Reading a Minibinder Interface One Replacement at a Time

A single arginine stands out at this binding site: it is the only arginine or lysine there, and acidic residues line a neighboring strand. The target is a FAS1-like dehydratase domain-containing protein from Pseudomonadota, and the binder is a small designed protein. Structures and outcomes alike are computed estimates, and only experiments could confirm them.

Target sequence: MSHEALLEKLRQRVGETRGPLVRMIEAGALIRFAAATGQTHPRYIDKSLGPVAAPTYVSTFCADAIADLIDLDLGLPMFLHSDDVAELGAPIVAGDEIRATARYVDAFAREGKRGTMLFQTAEMILVNQSDAHVATVRVSAVSF

Starting binder sequence: MTRLRLPLEQFEYLSPVDFLFGEAYIGFKPSEDGKPELTVKVDKNSSEVVSLEEIENGKEFILTSESGKEYLVRAFIEDGSVVVEIKKL

Co-folded model of the target and the binder:
Amino acid sequence: MSHEALLEKLRQRVGETRGPLVRMIEAGALIRFAAATGQTHPRYIDKSLGPVAAPTYVSTFCADAIADLIDLDLGLPMFLHSDDVAELGAPIVAGDEIRATARYVDAFAREGKRGTMLFQTAEMILVNQSDAHVATVRVSAVSF
Amino acid sequence: MTRLRLPLEQFEYLSPVDFLFGEAYIGFKPSEDGKPELTVKVDKNSSEVVSLEEIENGKEFILTSESGKEYLVRAFIEDGSVVVEIKKL
Repeated sequence: MSHEALLEKLRQRVGETRGPLVRMIEAGALIRFAAATGQTHPRYIDKSLGPVAAPTYVSTFCADAIADLIDLDLGLPMFLHSDDVAELGAPIVAGDEIRATARYVDAFAREGKRGTMLFQTAEMILVNQSDAHVATVRVSAVSF
Repeated sequence: MTRLRLPLEQFEYLSPVDFLFGEAYIGFKPSEDGKPELTVKVDKNSSEVVSLEEIENGKEFILTSESGKEYLVRAFIEDGSVVVEIKKL
């Protein structure tokens, strides 16, 4: 399939969504994640203080909400991550209800040193029970 | 372009943590004085440490990887958040 035909196929996917993935946030889960990722500050590990999630905890949503939106196998020899965005807002706190939605945002082509490169972008947005913005994560990938 | 936005309040209390963005790392840890610092690394031997004071004034620099790739890094405050941007040149 030509790059033009692949691009047209990918562009038809713009607007595809996943979710909502709804997760009730438990203190134990936050503490275990913080410990596993080496956090030592009491804000993340002391149960008596009402722990908040370490900022990287948002990545635990990505596997469930973003990973299957981007097509990893376009029949091209190379696949690489290109650009990433992580914009954090309200903290994740034990007791929160977090709703994650993801969307296929864009596909486009660029000419590079190795020929035509096809880009795919997906975006995940997290909000809490008060509809406050918790995070926006955007992942771009390139095939060529 | 890689972009990280972290509320300033969280930056001031953050334990050491690394965010991985493609070829780059954005790390946060307190200095010996307990003040927060930002580290941007594009490989083992190419990194820069940026203090909160430098971020508040706006800091821009170039890192060059071992393979010769150049990255423009900007770190600044926007709307109460620390913003770090990394652009491959």

That arginine is the target's Arg43, on a helix beside Tyr44. Nearby lie a polar loop (Gln39, Thr40, His41), a greasy patch (Pro55, Leu88) and the strand carrying Asp83, Asp84 and Glu87. The binder's first strand pairs with the target's strand through Arg3 and Arg5, its second strand brings Phe19 and Phe21, and the loop between them reaches toward Arg43 and Gln39. Each mutant below is compared with the parent, the best design so far. Try to guess each answer before reading on.

1. What if proline 16 to asparagine is made in the binder's loop? The mutant comes out ahead in the prediction and becomes the parent. Residue 16 bonds through its backbone to the target's Gln39 before and after, while the neighboring Val17 loses its contact with the target's Thr56. The listed contacts therefore don't explain the gain.

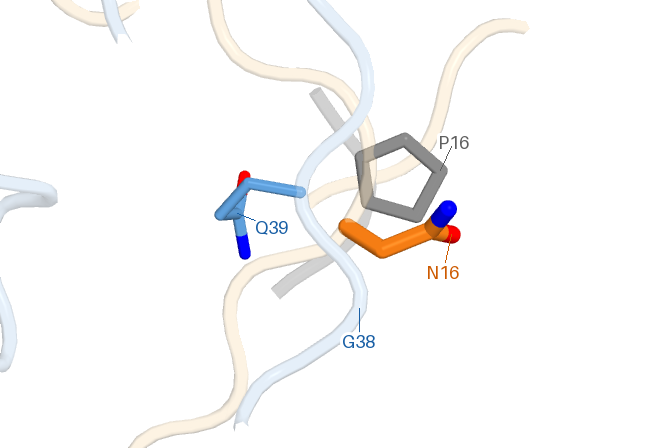
Proline 16 to asparagine beside the target's Gly38 and Gln39, with the old side chain gray, the new one orange and the target blue. These views use one predicted model apiece and draw its polar contacts as dashes; the text follows the consensus of the predictions, so the two can differ.

2. Does glutamine 10 to lysine, on the binder's short helix, help or hurt? Predicted binding is far weaker, so the parent stays. The Gln10 side chain hydrogen-bonds to the backbone of the target's Gly89; Lys10 instead rests against Pro91. Binder Leu4 also leaves the target's Ala86, and Arg5 loses its salt bridge with Glu87. Losing these polar links probably outweighs the new contact.

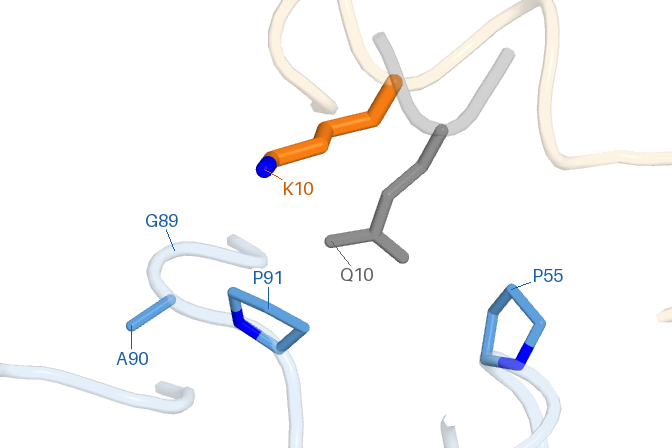
Glutamine 10 to lysine near the target's Pro55, Gly89, Ala90 and Pro91.

3. Now take two replacements at once: leucine 6 to methionine on the first strand, and glycine 22 to serine in a loop. How does the pair fare? It outperforms the parent in silico, and both changes are carried forward. Met6 keeps Leu6's contact with the target's Pro55 and adds Leu88. Gly22 only brushes Ser82, whereas Ser22 sits against His81 and hydrogen-bonds to Asp84 through both backbone and side chain. Binder Met1 gains backbone pairing with Ser82 and Asp84, though Arg5 loses its salt bridge with Glu87. Serine's added polar group plausibly helps, but the pair can't be separated here.

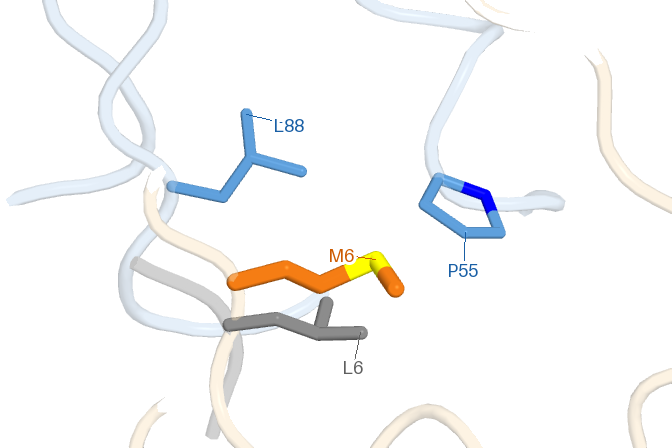
Leucine 6 to methionine against the target's Pro55 and Leu88.

4. What follows from tyrosine 13 to phenylalanine in the loop, together with phenylalanine 21 to methionine on the second strand? The double mutant is expected to reduce affinity, and the parent stays. Phe13 touches the same target residues as Tyr13: His41, Arg43 and Tyr44. Met21 keeps Asp84 but loses Ala86. Elsewhere, binder Met1 loses its pairing with Ser82 and Asp84, and Phe19 loses Leu88. The visible losses fall away from residue 13, but this mutant alone can't assign the blame.

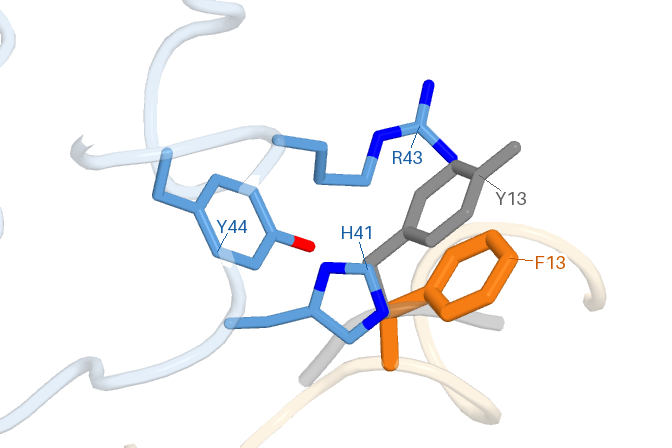
Tyrosine 13 to phenylalanine near the target's His41, Arg43 and Tyr44.

5. Can the first strand tolerate arginine 3 to glutamine with proline 7 to methionine? The predicted effect is strongly negative, and the parent stays. Gln3 preserves the backbone pairing with the target's Asp84 and Ala86 and the contact with Val85, but not Arg3's salt bridge with Glu87. Met7 stays on Gly89 and loses Leu88, while binder Gln10 loses its bond to Gly89. Removing a positive charge opposite an acid is a likely part of the cost, though the two changes are not separated.

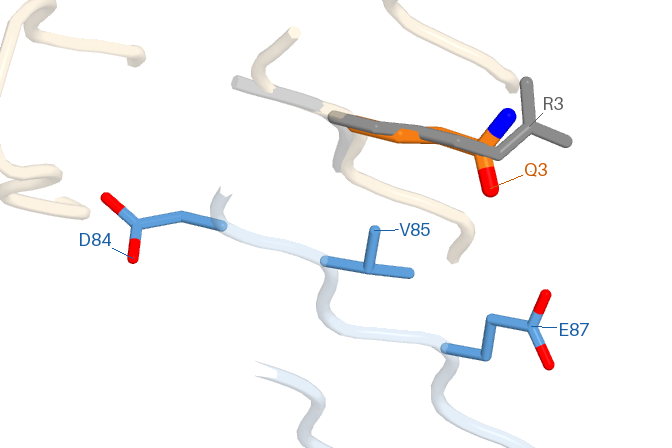
Arginine 3 to glutamine beside the target's Asp84, Val85 and Glu87.

6. Leucine 14 sits in the loop, only grazing the target's Tyr44. Would leucine 14 to arginine make better use of it? The mutant underperforms in silico and is set aside. Arg14 merely grazes His41 instead. Contacts this slight don't explain the loss.

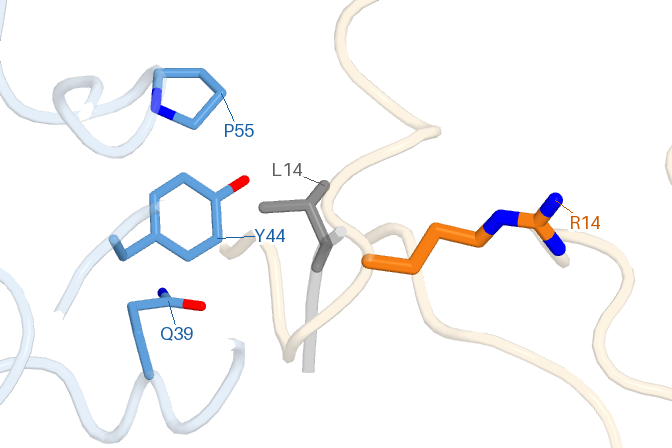
Leucine 14 to arginine near the target's Gln39, Tyr44 and Pro55.

7. What if arginine 5 to asparagine on the first strand is joined by serine 15 to tyrosine in the loop? Predicted binding is weaker, and the parent remains. Asn5 keeps the backbone pairing with the target's Ala86 and Leu88 and still touches Glu87. Tyr15 keeps its backbone bond to Gln39 but gives up the side-chain bond to Thr40's backbone, resting on His41 instead. Binder Arg3 also loses its salt bridge with Glu87, and Tyr13 leaves His41. The bulk of tyrosine may suit this polar loop poorly, but either replacement could be responsible.

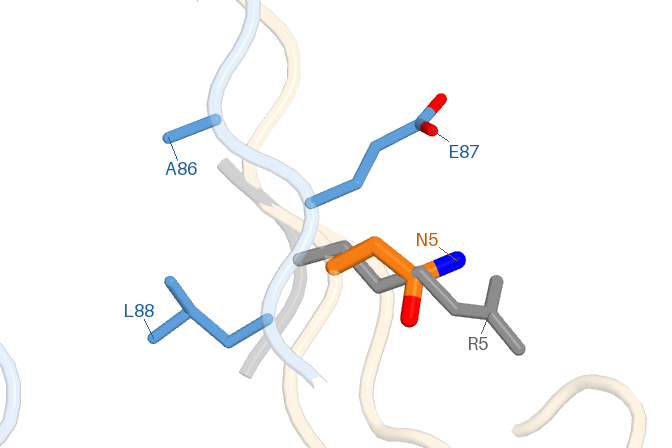
Arginine 5 to asparagine beside the target's Ala86, Glu87 and Leu88.

8. Consider methionine 6 to glutamate on the first strand, with aspartate 18 to glutamine on the second. Does the extra charge at position 6 pay? This mutant falls far behind in the prediction, leaving the parent in place. Met6 touches the target's Pro55 and Leu88; Glu6 retains only Pro55. Residue 18 grazes Thr56 either way. A charged side chain probably fits badly against this greasy patch, although the changes were made together.

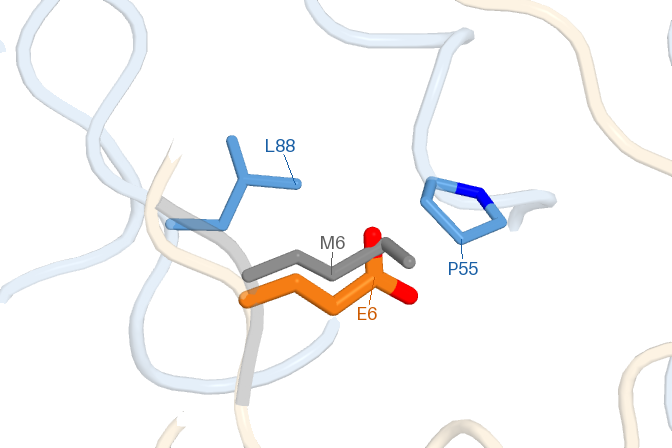
Methionine 6 to glutamate against the target's Pro55 and Leu88.

9. How much does the loop's aromatic residue need its hydroxyl? Tyrosine 13 to phenylalanine, now alone, leaves predicted affinity about unchanged, and the parent keeps its tyrosine. Both side chains meet the target's His41, Arg43 and Tyr44, perhaps because both are aromatic and similar in size. Since this parent is the same one used in mutant 4, suspicion there shifts to methionine 21, unless the two changes act jointly.

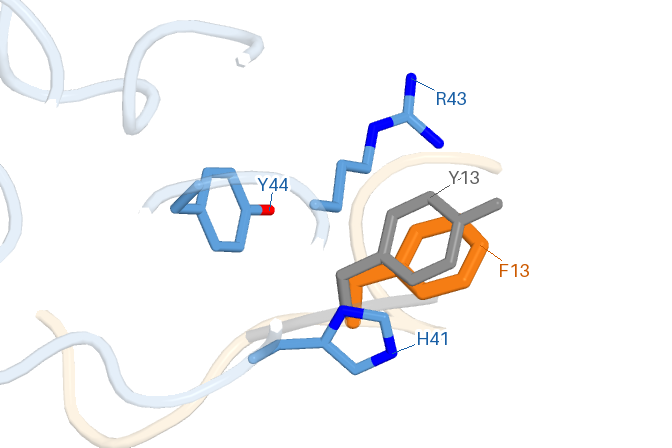
Tyrosine 13 to phenylalanine, made alone, near the target's His41, Arg43 and Tyr44.

10. The target's strand is acidic, so could leucine 4 to arginine on the binder's first strand exploit it? The change is expected to reduce affinity severely, and it is not kept. Arg4 does form a salt bridge with the target's Asp84 and a hydrogen bond to its backbone, while still touching Ala86. Yet binder Phe19 loses Pro55 and Leu88, and Phe21 loses Ala86. The new charge pair seemingly doesn't repay the lost greasy contact.

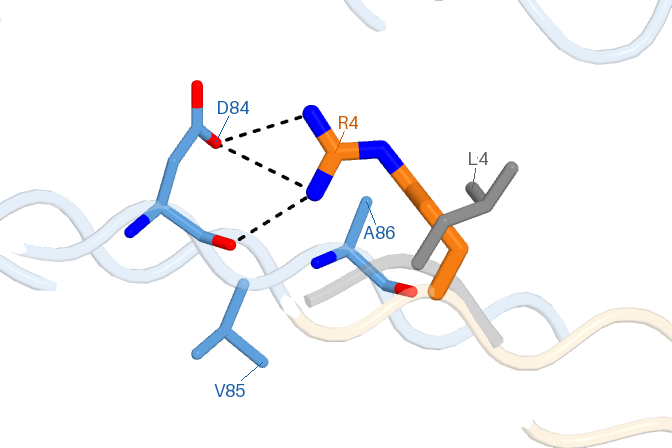
Leucine 4 to arginine beside the target's Asp84, Val85 and Ala86.

11. Suppose serine 15 to aspartate in the loop is combined with valine 17 to isoleucine on the second strand. Which way does it go? Predicted binding is stronger, and both replacements enter the parent. Ser15 makes one side-chain bond to Thr40's backbone; Asp15 bonds to the backbones of the target's Thr40 and His41 and to the Thr40 side chain, though residue 15's backbone bond to Gln39 is lost. Ile17 stays on Pro55 as Val17 did, and binder Gln10 now reaches Pro55 too. An acidic, polar side chain plausibly suits this loop, but isoleucine may share the credit.

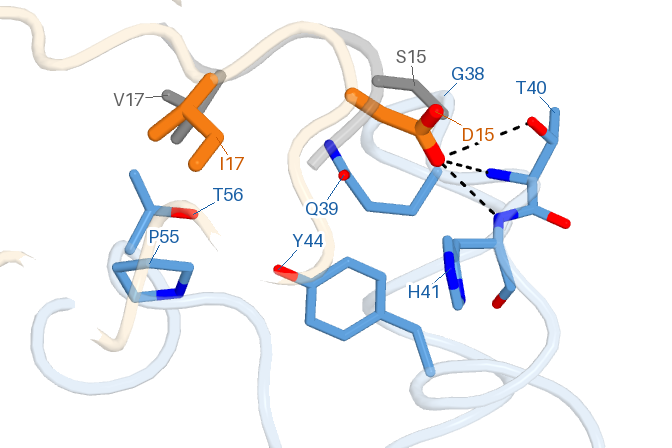
Serine 15 to aspartate and valine 17 to isoleucine near the target's Gln39, Thr40, His41 and Pro55.

12. What becomes of the loop with tyrosine 13 to arginine, alongside serine 22 to alanine? The mutant comes out far behind in the prediction, so the parent stands. Arg13 still touches the target's His41, Arg43 and Tyr44, but loses Val52 and the backbone bond to Tyr44. Ala22 keeps His81 and its backbone bond to Asp84 but not the side-chain one, and binder Met1 loses its strand pairing. Arg13 places like charge near Arg43, a plausible penalty, though the alanine may contribute.

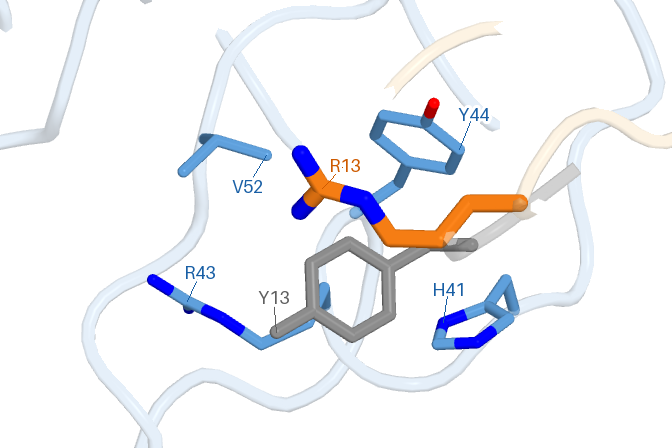
Tyrosine 13 to arginine near the target's His41, Arg43, Tyr44 and Val52.

13. Would branched side chains serve as well, with leucine 14 to isoleucine in the loop and phenylalanine 21 to isoleucine on the second strand? Affinity is predicted to drop sharply, and neither change is kept. Ile14 grazes the target's Tyr44 and Pro55, where Leu14 had no lasting contact. Ile21 holds Asp84 but loses Ala86, and binder Met1 again loses its pairing with Ser82 and Asp84. Isoleucine's smaller size may leave position 21 underfilled, but the paired change clouds this.

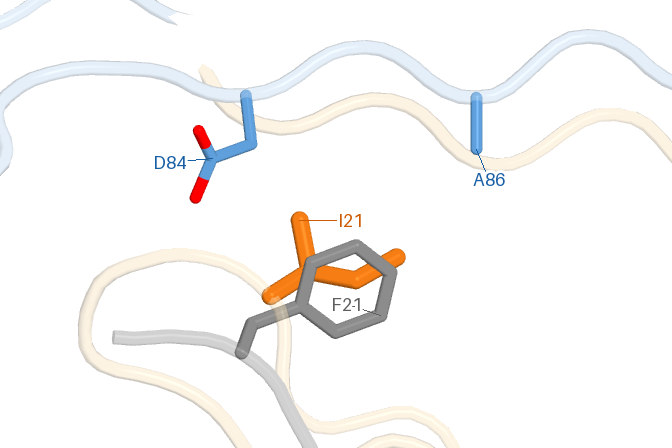
Phenylalanine 21 to isoleucine against the target's Asp84 and Ala86.

14. Arg43 is positive, so might tyrosine 13 to glutamate attract it, even with phenylalanine 19 to glutamine on the second strand? The predicted effect is heavily negative, and the parent stays. Glu13 only skims the target's His41, Arg43 and Tyr44 and loses the backbone bond to Tyr44. Gln19 abandons Pro55, Thr56 and Leu88 altogether. Swapping a large aromatic for a polar side chain likely costs greasy contact, but the shares remain unknown.

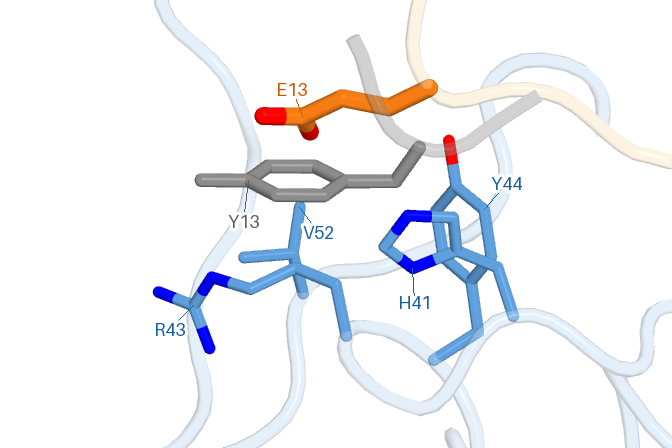
Tyrosine 13 to glutamate near the target's His41, Arg43, Tyr44 and Val52.

15. Can one greasy residue stand in for another, with leucine 4 to phenylalanine and methionine 6 to leucine on the first strand? In silico the mutant greatly underperforms the parent, which is retained. Phe4 skims the target's Ala86 just as Leu4 did, and Leu6 touches Pro55 and Leu88 just as Met6 did. Binder Met1 loses its bond to Ser82 and Gln10 leaves Pro55, but these modest shifts hardly explain so large a drop.

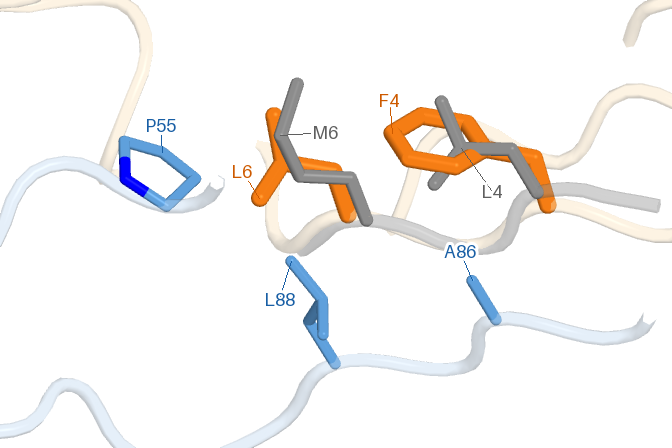
Methionine 6 to leucine and leucine 4 to phenylalanine near the target's Pro55, Ala86 and Leu88.

16. What does leucine do in two strand positions, arginine 3 to leucine and phenylalanine 21 to leucine? Predicted binding is much weaker, and the parent is unchanged. Leu3 keeps the backbone pairing with the target's Asp84 and Ala86 but cannot form the salt bridge with Glu87; binder Arg5 forms one instead. Leu21 keeps Asp84 and loses Ala86. Lost charge at 3 and lost aromatic bulk at 21 both fit the result, without being separable.

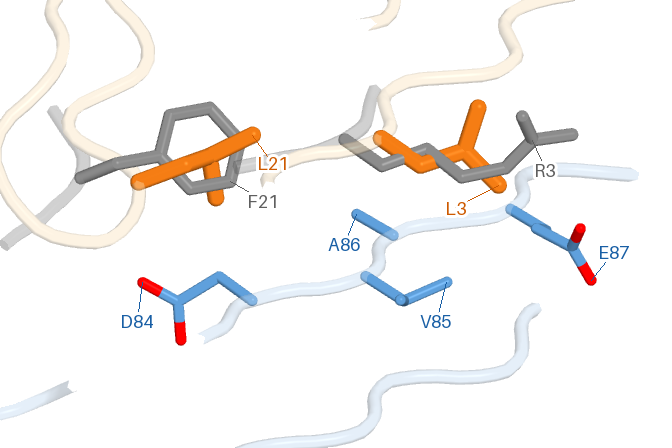
Arginine 3 to leucine and phenylalanine 21 to leucine near the target's Asp84, Val85, Ala86 and Glu87.

17. If the loop gives up both tyrosine 13 to leucine and aspartate 15 to serine, does the design suffer? The prediction puts it level with the parent, which is kept. Leu13 has no lasting contact with the target, and Ser15 trades the Thr40 and His41 bonds for one to Gln39 and a contact with Tyr44. Meanwhile binder Phe11 gains Pro55 and Leu88, and Gln10 moves from Pro55 to Pro91. These new contacts may offset the losses.

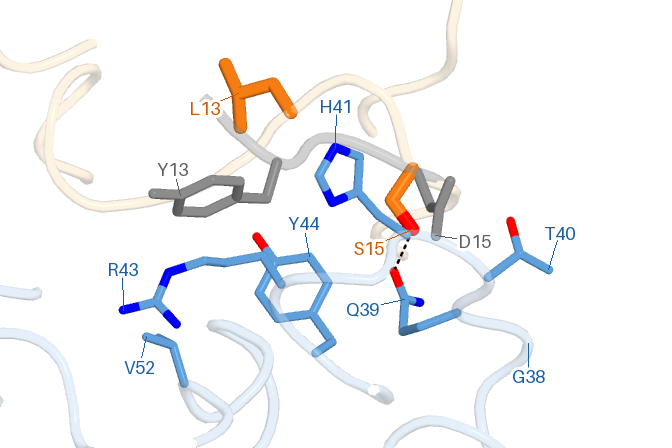
Aspartate 15 to serine and tyrosine 13 to leucine near the target's Gln39, Thr40, His41, Arg43 and Tyr44.

18. Finally, what of phenylalanine 19 to asparagine on the second strand with serine 22 to threonine in the loop? The pair is expected to reduce affinity greatly, and the parent holds. Asn19 loses the target's Pro55, Thr56 and Leu88. Thr22 keeps His81 and the backbone bond to Asp84 but loses the side-chain bond. Small, polar asparagine probably can't replace the phenyl ring, though threonine may add to the cost.

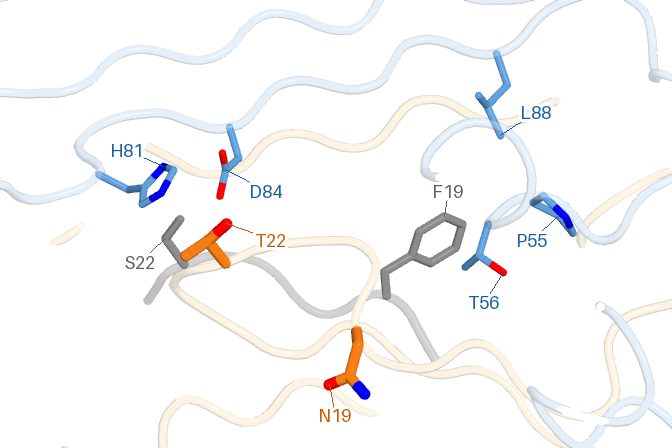
Serine 22 to threonine and phenylalanine 19 to asparagine near the target's Pro55, Thr56, His81, Asp84 and Leu88.

The best design is therefore the parent from mutant 11, carrying asparagine 16, methionine 6, serine 22, aspartate 15 and isoleucine 17. Its predicted binding is far stronger than the starting design's.

Final binder sequence: MTRLRMPLEQFEYLDNIDFLFSEAYIGFKPSEDGKPELTVKVDKNSSEVVSLEEIENGKEFILTSESGKEYLVRAFIEDGSVVVEIKKL

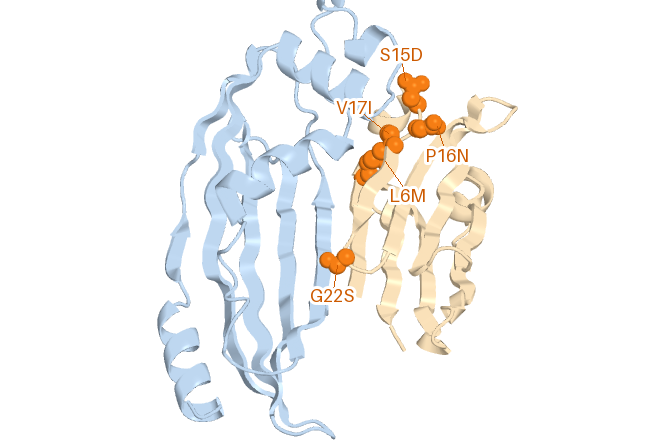
The whole final complex, with the target pale blue, the binder pale orange and the side chains that differ from the start shown as orange spheres.

What does this target want from a binder? The predictions favor a first strand that pairs with Asp84, Ala86 and Leu88, with arginines at 3 and 5 facing Glu87. Both replacements of Arg3 and the one of Arg5 fared worse, always with a partner change. Keep leucine at 4, where arginine alone was costly, and an uncharged, greasy residue at 6; methionine's edge over leucine there is unproven.

On the second strand, favor phenylalanine at 19 to cover Pro55, Thr56 and Leu88, and at 21 to reach Ala86. Methionine, isoleucine and leucine at 21 all lost that contact in poorer designs, though each had a partner change. Keep glutamine at 10, since lysine alone did badly.

Around the loop, asparagine at 16 is favored over proline, and arginine at 14 is best avoided. Position 13 accepts tyrosine or phenylalanine; leucine held level only alongside serine 15, and the charged versions appeared only in poor pairs. A small polar residue suits 15, with aspartate's advantage over serine still uncertain. Serine at 22 can bond to Asp84 through its side chain; alanine and threonine lost that bond, again in mixed mutants. Above all, be wary of buying a new charge contact at the price of the greasy ones.